The starting design is a 64-residue minibinder modelled against a GAF domain-containing protein from Rhodobacterales. All structures and binding effects described here are computed, and none has been measured.

The target sequence, which may be one domain of the protein: MFFADLHEDVGGRLFTITVLDRQAGLARRVYSSDPEAYPVSGTKPMAQGAWTQMVIDRGETFVANTVAEFAIYFADHALIESLGCKSALNMPILNDEQVIGTVNVLDEEHYFSPDRVRICQSAIRHRHKELIAVLQALAP

The starting binder sequence: LEKLFKGMDPKALKEIIEIGKKYKKDPEKAYKALKEYLEKNPNKITKTDAYKLLLKVLGIPQQF

Computed backbone of the complex, before any changes:
């Protein structure tokens, strides 16, 4: 399955993929490596705030290597910590300069060194064409 | 909600729901209260299930 293969290339303890519906202002988790903790769900409103401006609006990668860093942005930070995850990486997936989804990875404290982030980004770039096609097929 | 946590200790479910209702407008206090509850009640419910239930009561979606 494509998402499971992508997770293997990217790494990380917990791996999810979100697809955006910008017209409706909604986001949907379409893949989860831990369905008990993060089930594949229906839609939810797109988050508002600095994280969305960075990742969704500007297409920038978000990295936080401690709970204190991501607690500023993630209202559900206590759940994330309860899973033993203390770092987060969000990589926007762009099609024609517009973000259409994100690849989201959680792991232990300080997991996302600059070298790790580069490896994760390279894995996404390597599969970019296929990833775009799959995400477009899952978008409304 | 109760269907998602089927098979869990009914008292733990009730207590966590009450925490969420009491601190509906202050999630950080809810998280603190839940942490204290879990420390006093080991093995009654997993941390993951407890926090998922609390987030549901607070109306906070799981971010990713």
């Amino acid at each position: 399955m494509f998402f499971a293969d992508l997770h293997e290339d990217v790494g990380g303890r917990l791996f999810t993929i979100t697809v955006l519906d910008r017209q409706a202002g909604l986001a949907r988790r379409v893949y989860s490596s831990d369905p008990e903790a993060y089930p594949v769900s229906g839609t939810k409103p797109m988050a508002q705030g600095a994280w969305t401006q960075m990742v969704i609006d500007r297409g920038e990668t978000f990295v936080a290597n401690t709970v204190a860093e991501f607690a500023i942005y993630f209202a559900d930070h206590a759940l994330i910590e309860s899973l033993g995850c203390k770092s987060a990486l969000n990589m926007p997936i762009l099609n024609d300069e517009q973000v259409i989804g994100t690849v989201n990875v959680l792991d232990e404290e300080h997991y996302f060194s600059p070298d790790r982030v580069r490896i994760c980004q390279s894995a996404i770039r390597h599969r970019h064409k296929e990833l775009i096609a799959v995400l477009q097929a899952l978008a409304p | 909600l109760e269907k998602l946590f089927k098979g869990m200790d009914p008292k733990a479910l009730k207590e966590i729901i009450e925490i969420g209702k009491k601190y509906k407008k202050d999630p950080e206090k809810a998280y603190k209260a839940l942490k204290e509850y879990l420390e006093k009640n080991p093995n009654k419910i997993t941390k993951t299930d407890a926090y998922k239930l609390l987030l549901k009561v607070l109306g906070i979606p799981q971010q990713f």

The binder's third helix lays Thr48, Tyr51, Lys52 and Leu55 across a target surface formed by Glu36, Ala37 and the stretch from Asp76 to Leu83. From its second helix, Glu28 and Tyr31 reach the area around target His77. Its tail, Ile60 to Phe64, runs past target Lys44 and Asp76 and ends against strands bearing Thr16, Arg29, Asn90 and Asn104. Each design below is made from, and compared with, the best so far, called the template.

Design 1 combines Thr48Met, Tyr51Met and Phe64Ile. In the third helix, Thr48 touches target Ala37 and Leu83, and Tyr51 covers target Ala78, Leu79 and Ser82. The terminal Phe64 rests against target Trp51, Phe74, Asn90 and Asn104. How do these changes affect the favourability of binding?

Prediction: It goes down. Met48 adds target Glu36, Met51 loses target Ser82, and Ile64 shifts to target Leu14, Tyr38, Asn104 and Leu106. Removing the aromatic rings may loosen the fit, but no single change can be blamed.

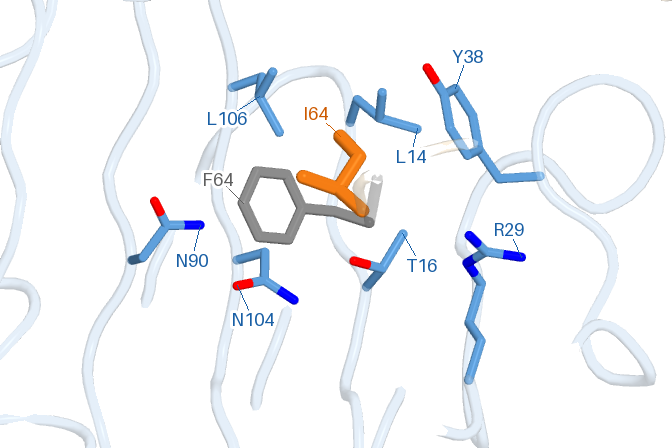
Phe64Ile, with the old side chain in gray, the new in orange, and target residues including Tyr38, Asn104 and Leu106 in blue. In every panel, a dashed line is a polar contact in that particular model; the discussion ignores those that don't recur across predictions.

Design 2 makes Glu2Asn near the binder's N-terminus, where the glutamate has no lasting contact with the target. Does this leave binding unchanged?

Prediction: Yes, essentially unchanged, and the template stays. Asn2 does not engage the target either. A backbone hydrogen bond from binder Gln63 to target Lys44 disappears at no evident cost.

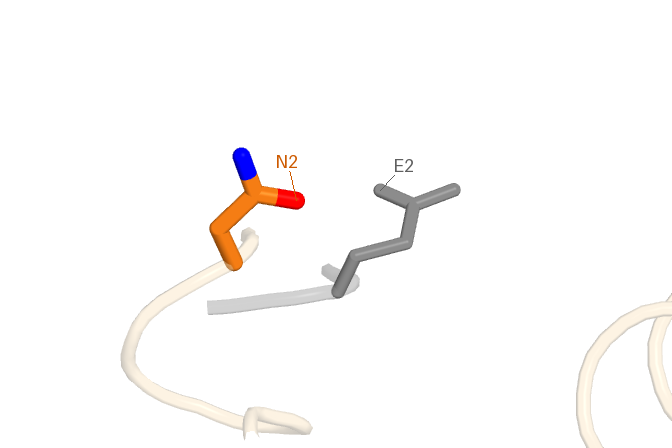
Glu2Asn, with no target residue near enough to draw.

Design 3 makes Leu55Gln in the third helix, where leucine lies against target Asp76 and Leu79. Does it make the binder bind better?

Prediction: No, it binds far worse. The variant cannot be placed reliably on the target. A polar amide is probably a poor substitute for the hydrophobic surface that meets target Leu79.

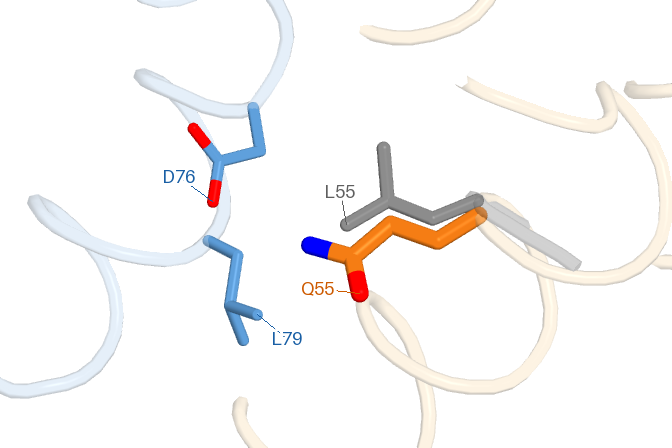
Leu55Gln, overlaid on the template's pose, with target Asp76 and Leu79.

Design 4 makes Gln63Ser in the tail. The glutamine touches target Phe74, and its backbone hydrogen-bonds to target Lys44 and Asp76. Which binds more strongly, the variant or the template?

Prediction: The variant appears stronger, and Gln63Ser is carried forward. Ser63 bonds to target Asp76 through its side chain, and to Arg29 and Asp76 through its backbone. Binder Phe64 trades target Trp51 for Ile80 and Leu106, while binder Gln62 loses its backbone bonds to target Arg29 and Lys44. A short hydroxyl side chain suits a nearby carboxylate and may help seat the tail.

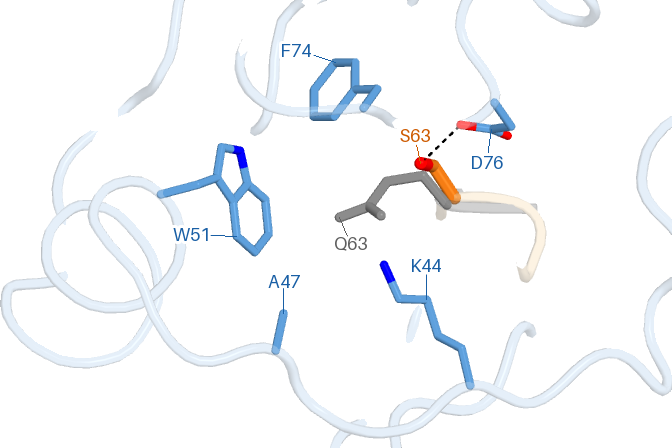
Gln63Ser with target Lys44, Trp51, Phe74 and Asp76.

Design 5 combines Lys47Ile, Ser63Phe and Phe64Tyr. Lys47, in the third helix, only grazes target Ser82. Ser63 bonds to target Arg29 and Asp76, and Phe64 sits among target Phe74, Ile80, Asn104 and Leu106. Is this a poorer binder than the template?

Prediction: Yes, a much poorer one. Ile47 settles on target Ser82, Phe63 meets target Trp51 and Phe74, and Tyr64 hydrogen-bonds to target Asn90. Losing the serine hydroxyl may outweigh these additions, though the changes are not separated.

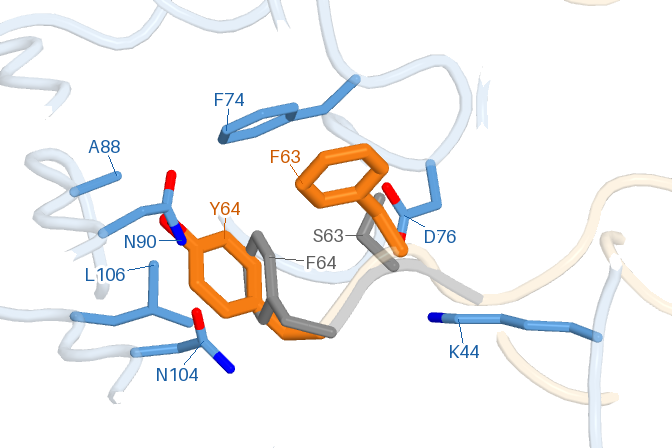
Phe64Tyr and Ser63Phe with target residues including Phe74, Asp76 and Asn90.

Design 6 makes Pro61Glu in the tail, where proline leans on target Lys44. Does the variant bind more tightly than the template?

Prediction: No, far less tightly. Glu61 only brushes target Lys44 and Asp76, and binder Ser63 loses its backbone bond to target Arg29, although some packing is gained elsewhere. Proline probably holds the tail in a useful shape, and a negative charge near target Asp76 may add a penalty.

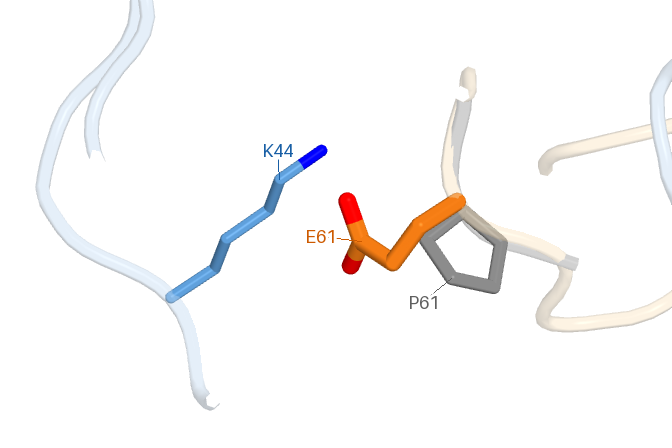
Pro61Glu beside target Lys44.

Design 7 makes Glu28His in the second helix, where glutamate hydrogen-bonds to target His77. What happens to the favourability of binding?

Prediction: It goes down. His28 forms no persistent contact with the target. The carboxylate seems to offer a reach and hydrogen-bonding geometry that the histidine ring does not reproduce.

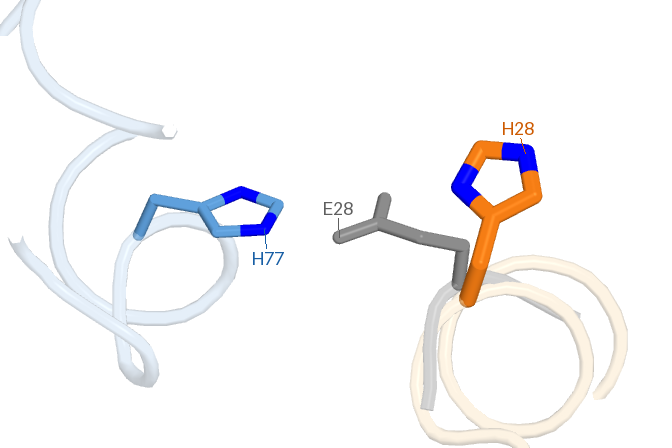
Glu28His beside target His77.

Design 8 makes Tyr31Ile, also in the second helix. The tyrosine hydrogen-bonds to the backbone of target Ala75 and rests on target His77 and Ala78. Is binding left unchanged?

Prediction: No, it drops sharply. Ile31 keeps only target Ala78. Binder Ile60 loses target Asp76, while binder Gln62 regains a backbone bond to target Arg29. The lost tyrosine contacts could matter, or a branched hydrophobic residue could be a poor fit here.

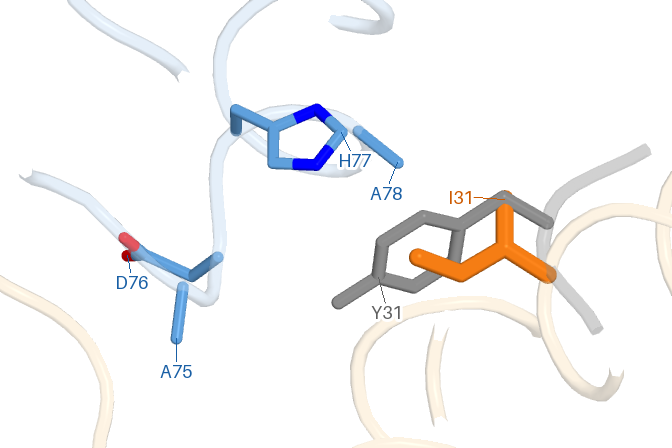
Tyr31Ile with target Ala75, Asp76, His77 and Ala78.

Design 9 combines Glu28Arg, Gln62Tyr and Phe64Glu. Glu28 bonds to target His77. In the tail, Gln62 bonds to the backbone of target Ala37 and touches target Tyr38 and Leu79, while Phe64 fills the site around target Phe74, Ile80 and Leu106. Do these changes improve binding?

Prediction: No, it is far worse, and no dependable bound arrangement emerges. Reversing the charge at position 28, enlarging residue 62 and putting a carboxylate among hydrophobic residues could each contribute.

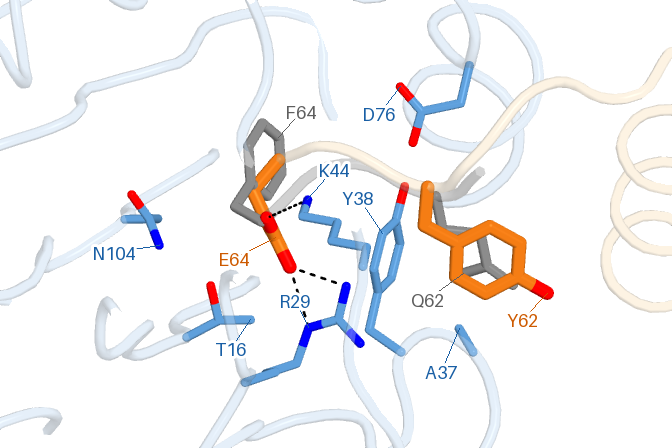
Phe64Glu and Gln62Tyr with target residues including Arg29, Ala37, Tyr38 and Asn104.

Design 10 makes Tyr31Asn, replacing the second-helix tyrosine that meets target Ala75, His77 and Ala78. Ranked against the template, which binds more strongly?

Prediction: Neither; they look equivalent, so the template stays. Asn31 merely skims target His77 and Ala78, and binder Ile60 again loses target Asp76. Binder Thr48 gains a hydrogen bond to target Ser82 and contact with Leu83, which may compensate. The tyrosine's contacts thus appear dispensable, suggesting that the penalty in design 8 has more to do with isoleucine itself.

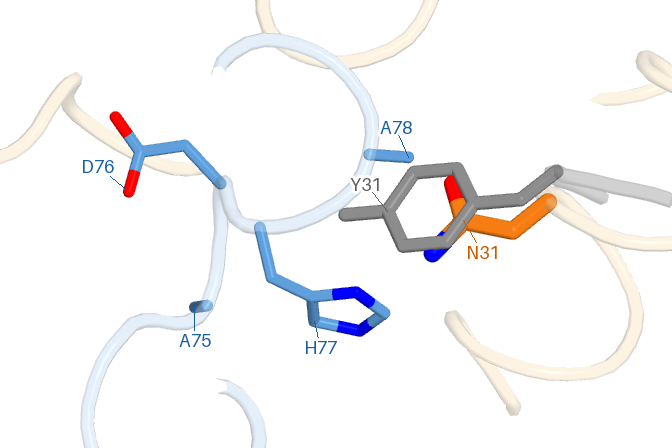
Tyr31Asn with target Ala75, Asp76, His77 and Ala78.

Design 11 makes Gln62Val in the tail, where glutamine bonds to the backbone of target Ala37 and lies against target Tyr38 and Leu79. Is the variant a poorer binder?

Prediction: Yes, it is poorer. Val62 retains the packing but not the hydrogen bond, and binder Thr48 picks up target Leu83. The cost may come from the missing bond or from valine's short shape, which branches right next to the backbone.

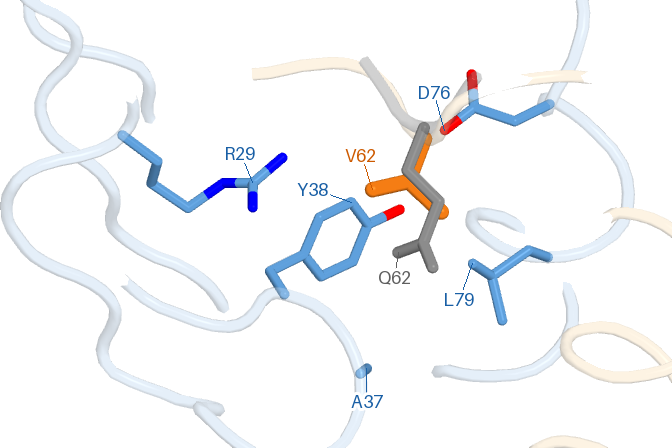
Gln62Val with target Arg29, Ala37, Tyr38 and Leu79.

Design 12 combines Tyr51Gly, Pro61Val and Phe64Tyr. The helical Tyr51 covers target Ala78, Leu79 and Ser82. In the tail, Pro61 touches target Lys44, and Phe64 meets target Phe74, Ile80, Asn104 and Leu106. Does this variant bind more tightly?

Prediction: No, much less tightly, and its position on the target is uncertain. Glycine removes a broad packing surface and tends to destabilise helices, while losing proline may slacken the tail. Their shares of the effect are unknown.

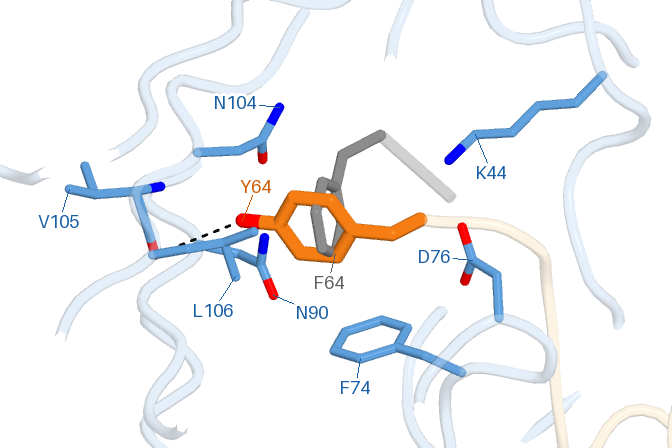
Phe64Tyr with target residues including Phe74, Asn90, Asn104 and Leu106.

Design 13 combines Tyr31Leu, Lys52Val and Ser63Trp. Tyr31 meets target Ala75, His77 and Ala78, and Ser63 bonds to target Arg29 and Asp76. Lys52, in the third helix, bonds to the backbone of target Glu36 and touches target Ala37 and Leu79. How is the favourability of binding affected?

Prediction: It falls steeply, with no trustworthy placement from which to read contacts. Valine cannot make lysine's side-chain hydrogen bond, and tryptophan may crowd the serine's site, but neither is tested alone.

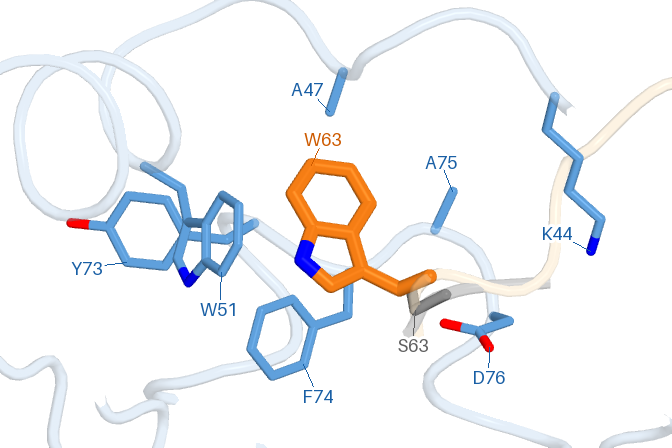
Ser63Trp with target residues including Lys44, Trp51, Phe74 and Asp76.

Design 14 combines Tyr31Asn, Thr48Pro and Phe64Gln. Tyr31 meets target Ala75, His77 and Ala78, and Thr48, early in the third helix, touches target Ala37. Phe64 sits among target Phe74, Ile80, Asn104 and Leu106, its backbone bonded to target Thr16 and Arg29. Do these changes leave binding as it is?

Prediction: No, binding goes up, and all three enter the template. Asn31 has only glancing contacts, while Pro48 rests on target Ser82 and Leu83. Gln64 keeps the backbone bonds, lies against target Tyr38, Phe74, Ile80 and Leu106, and hydrogen-bonds to target Asn90. Binder Gln62 takes over the backbone bond to target Arg29 from binder Ser63, which gains target Lys44 and Phe74.

Proline is often tolerated in a helix's first turn, and glutamine can both pack and offer a neutral amide. Since Tyr31Asn alone makes little difference, the gain plausibly involves one or both of the other changes.

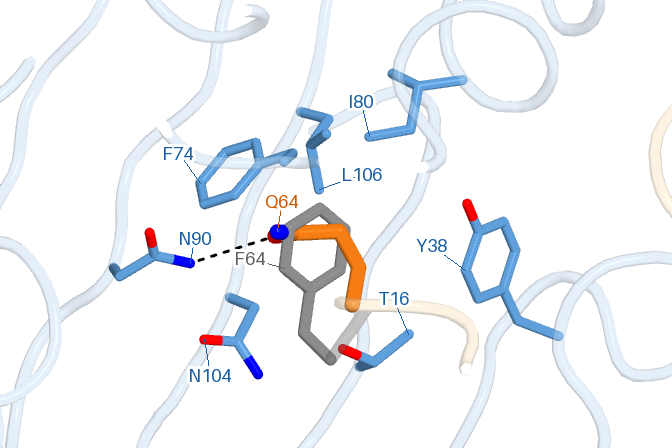
Phe64Gln with target residues including Tyr38, Phe74, Ile80 and Asn90.

Design 15 makes Pro48Tyr, replacing the third-helix proline that rests on target Ser82 and Leu83. Does this make the binder bind better?

Prediction: No, it binds worse. Tyr48 bonds to the backbone of target Glu36 and touches target Ala37, Leu79 and Leu83. However, binder Tyr51 loses target Ser82 and binder Gln64 loses target Ile80. The large ring may win its contacts by disturbing the fit elsewhere.

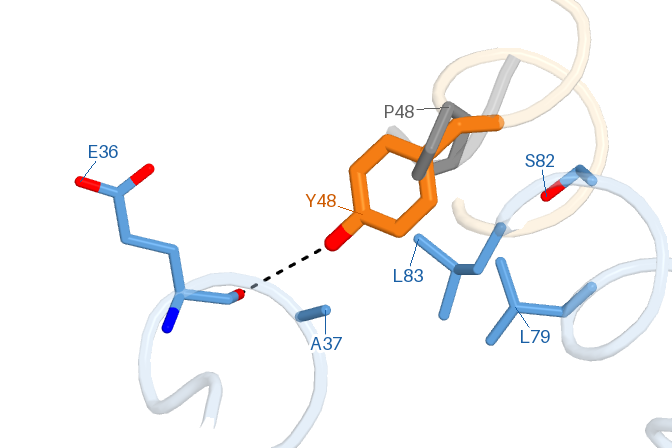
Pro48Tyr with target Glu36, Ala37, Leu79, Ser82 and Leu83.

Design 16 makes Gln62Leu in the tail. The glutamine hydrogen-bonds with target Arg29 and Ala37 and touches target Tyr38 and Leu79. Which is the stronger binder, variant or template?

Prediction: Neither; they look about equal, and Gln62 stays. Leu62 keeps target Arg29 and Tyr38 but loses Ala37 and Leu79, and binder Gln64 loses target Ile80. The Ala37 bond therefore seems optional. Valine's shape may better explain design 11, although that comparison uses a different template.

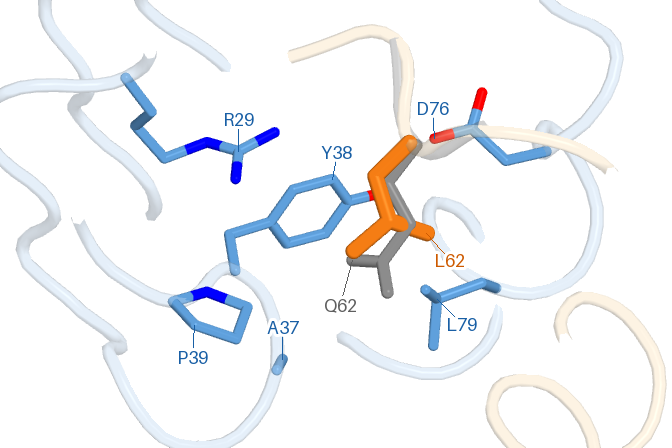
Gln62Leu with target residues including Arg29, Ala37, Tyr38 and Leu79.

Design 17 makes Glu2Asn on the present template, where the N-terminal region's Glu2 still has no stable partner on the target. Is this a poorer binder?

Prediction: No, an equivalent one, and the change is not kept. Asn2 also stays clear of the interface, which probably explains the indifference.

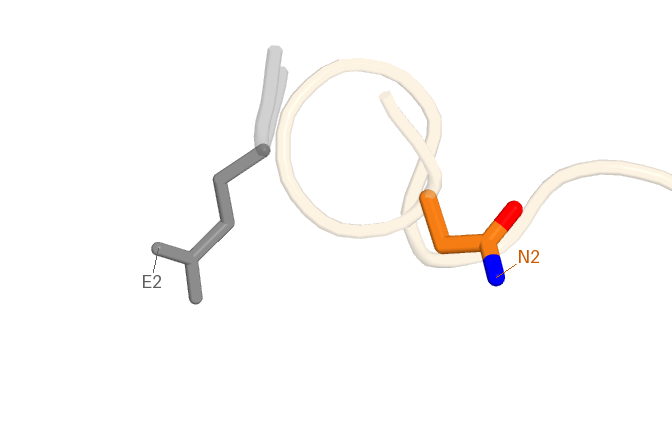
Glu2Asn, with the old binder overlaid on the new pose and no target residue near enough to draw.

Design 18 makes Asn43Gly in the loop before the third helix, where asparagine makes no sustained target contact. Does the variant bind more tightly?

Prediction: No, about as tightly, so the template stays. Gly43 likewise has no steady partner. Binder Tyr51 loses target Ser82, suggesting that this contact alone is not decisive.

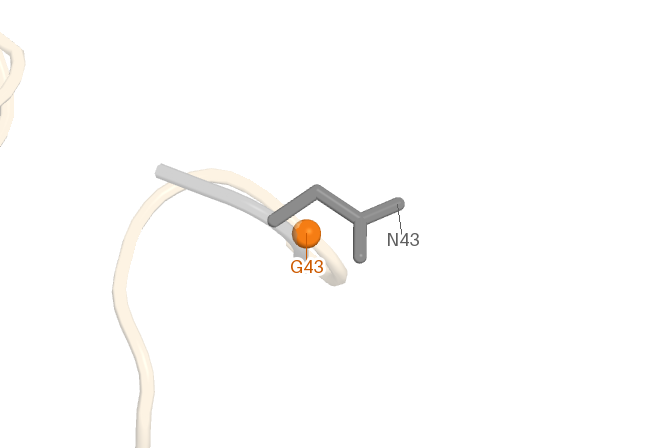
Asn43Gly, with no target residue close enough to show.

Design 19 combines Tyr51Glu, Lys52Leu and Leu55Phe in the third helix. All three original residues touch target Leu79. Tyr51 also meets target Ala78 and Ser82, Lys52 target Glu36 and Ala37, and Leu55 target Asp76. How does the favourability of binding respond?

Prediction: It goes down greatly, and the binder finds no convincing position. Adding a negative charge, removing a hydrogen-bond donor and enlarging a packed side chain probably spoil this helix face, though the individual effects are unresolved.

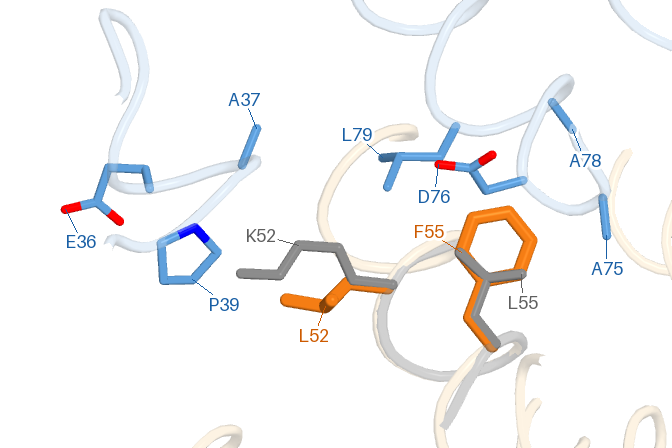
Leu55Phe and Lys52Leu, overlaid on the template's pose, with target residues including Glu36, Ala37, Asp76 and Leu79.

The best design overall is design 14, which carries Tyr31Asn, Thr48Pro, Gln63Ser and Phe64Gln. It is predicted to bind far better than the start, and its interface is modelled with confidence.

Its sequence: LEKLFKGMDPKALKEIIEIGKKYKKDPEKANKALKEYLEKNPNKITKPDAYKLLLKVLGIPQSQ

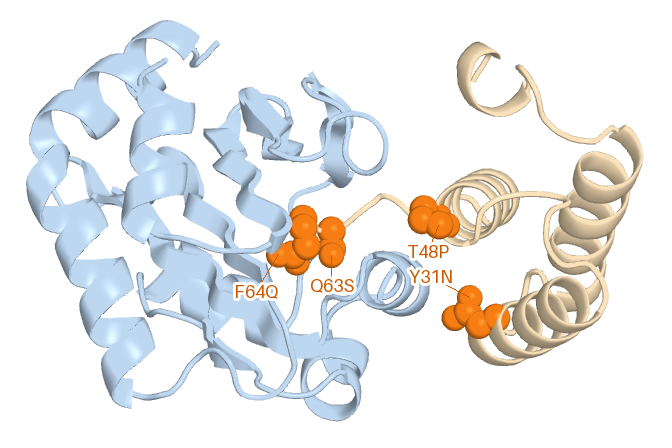
The whole final complex, with the target in pale blue, the binder in pale orange and the side chains that differ from the start as orange spheres.

For this target, the predictions favour a helix face fitted around target Leu79, with a broad ring at binder position 51, a lysine at 52 reaching the backbone of target Glu36, and a hydrophobic leucine at 55. At binder position 48, compact proline fares better than tyrosine. On the second helix, glutamate at 28 is favoured as a partner for target His77, and position 31 accepts tyrosine or asparagine.

In the tail, they favour proline at 61, glutamine or leucine at 62, and a small hydroxyl at 63 for target Asp76. At 64, the best design has a neutral amide that packs and reaches target Asn90, though that change is never isolated. The tail's backbone should stay free to bond with target Thr16, Arg29, Lys44 and Asp76.

The predictions argue against histidine at binder position 28, isoleucine at 31, glutamine at 55, glutamate at 61 and valine at 62. Large aromatics at 63, a negative charge at 64 and replacements of Tyr51 are also suspect, but only on the evidence of combined changes. The changes tried away from the interface, at 2 and 43, bring no predicted gain.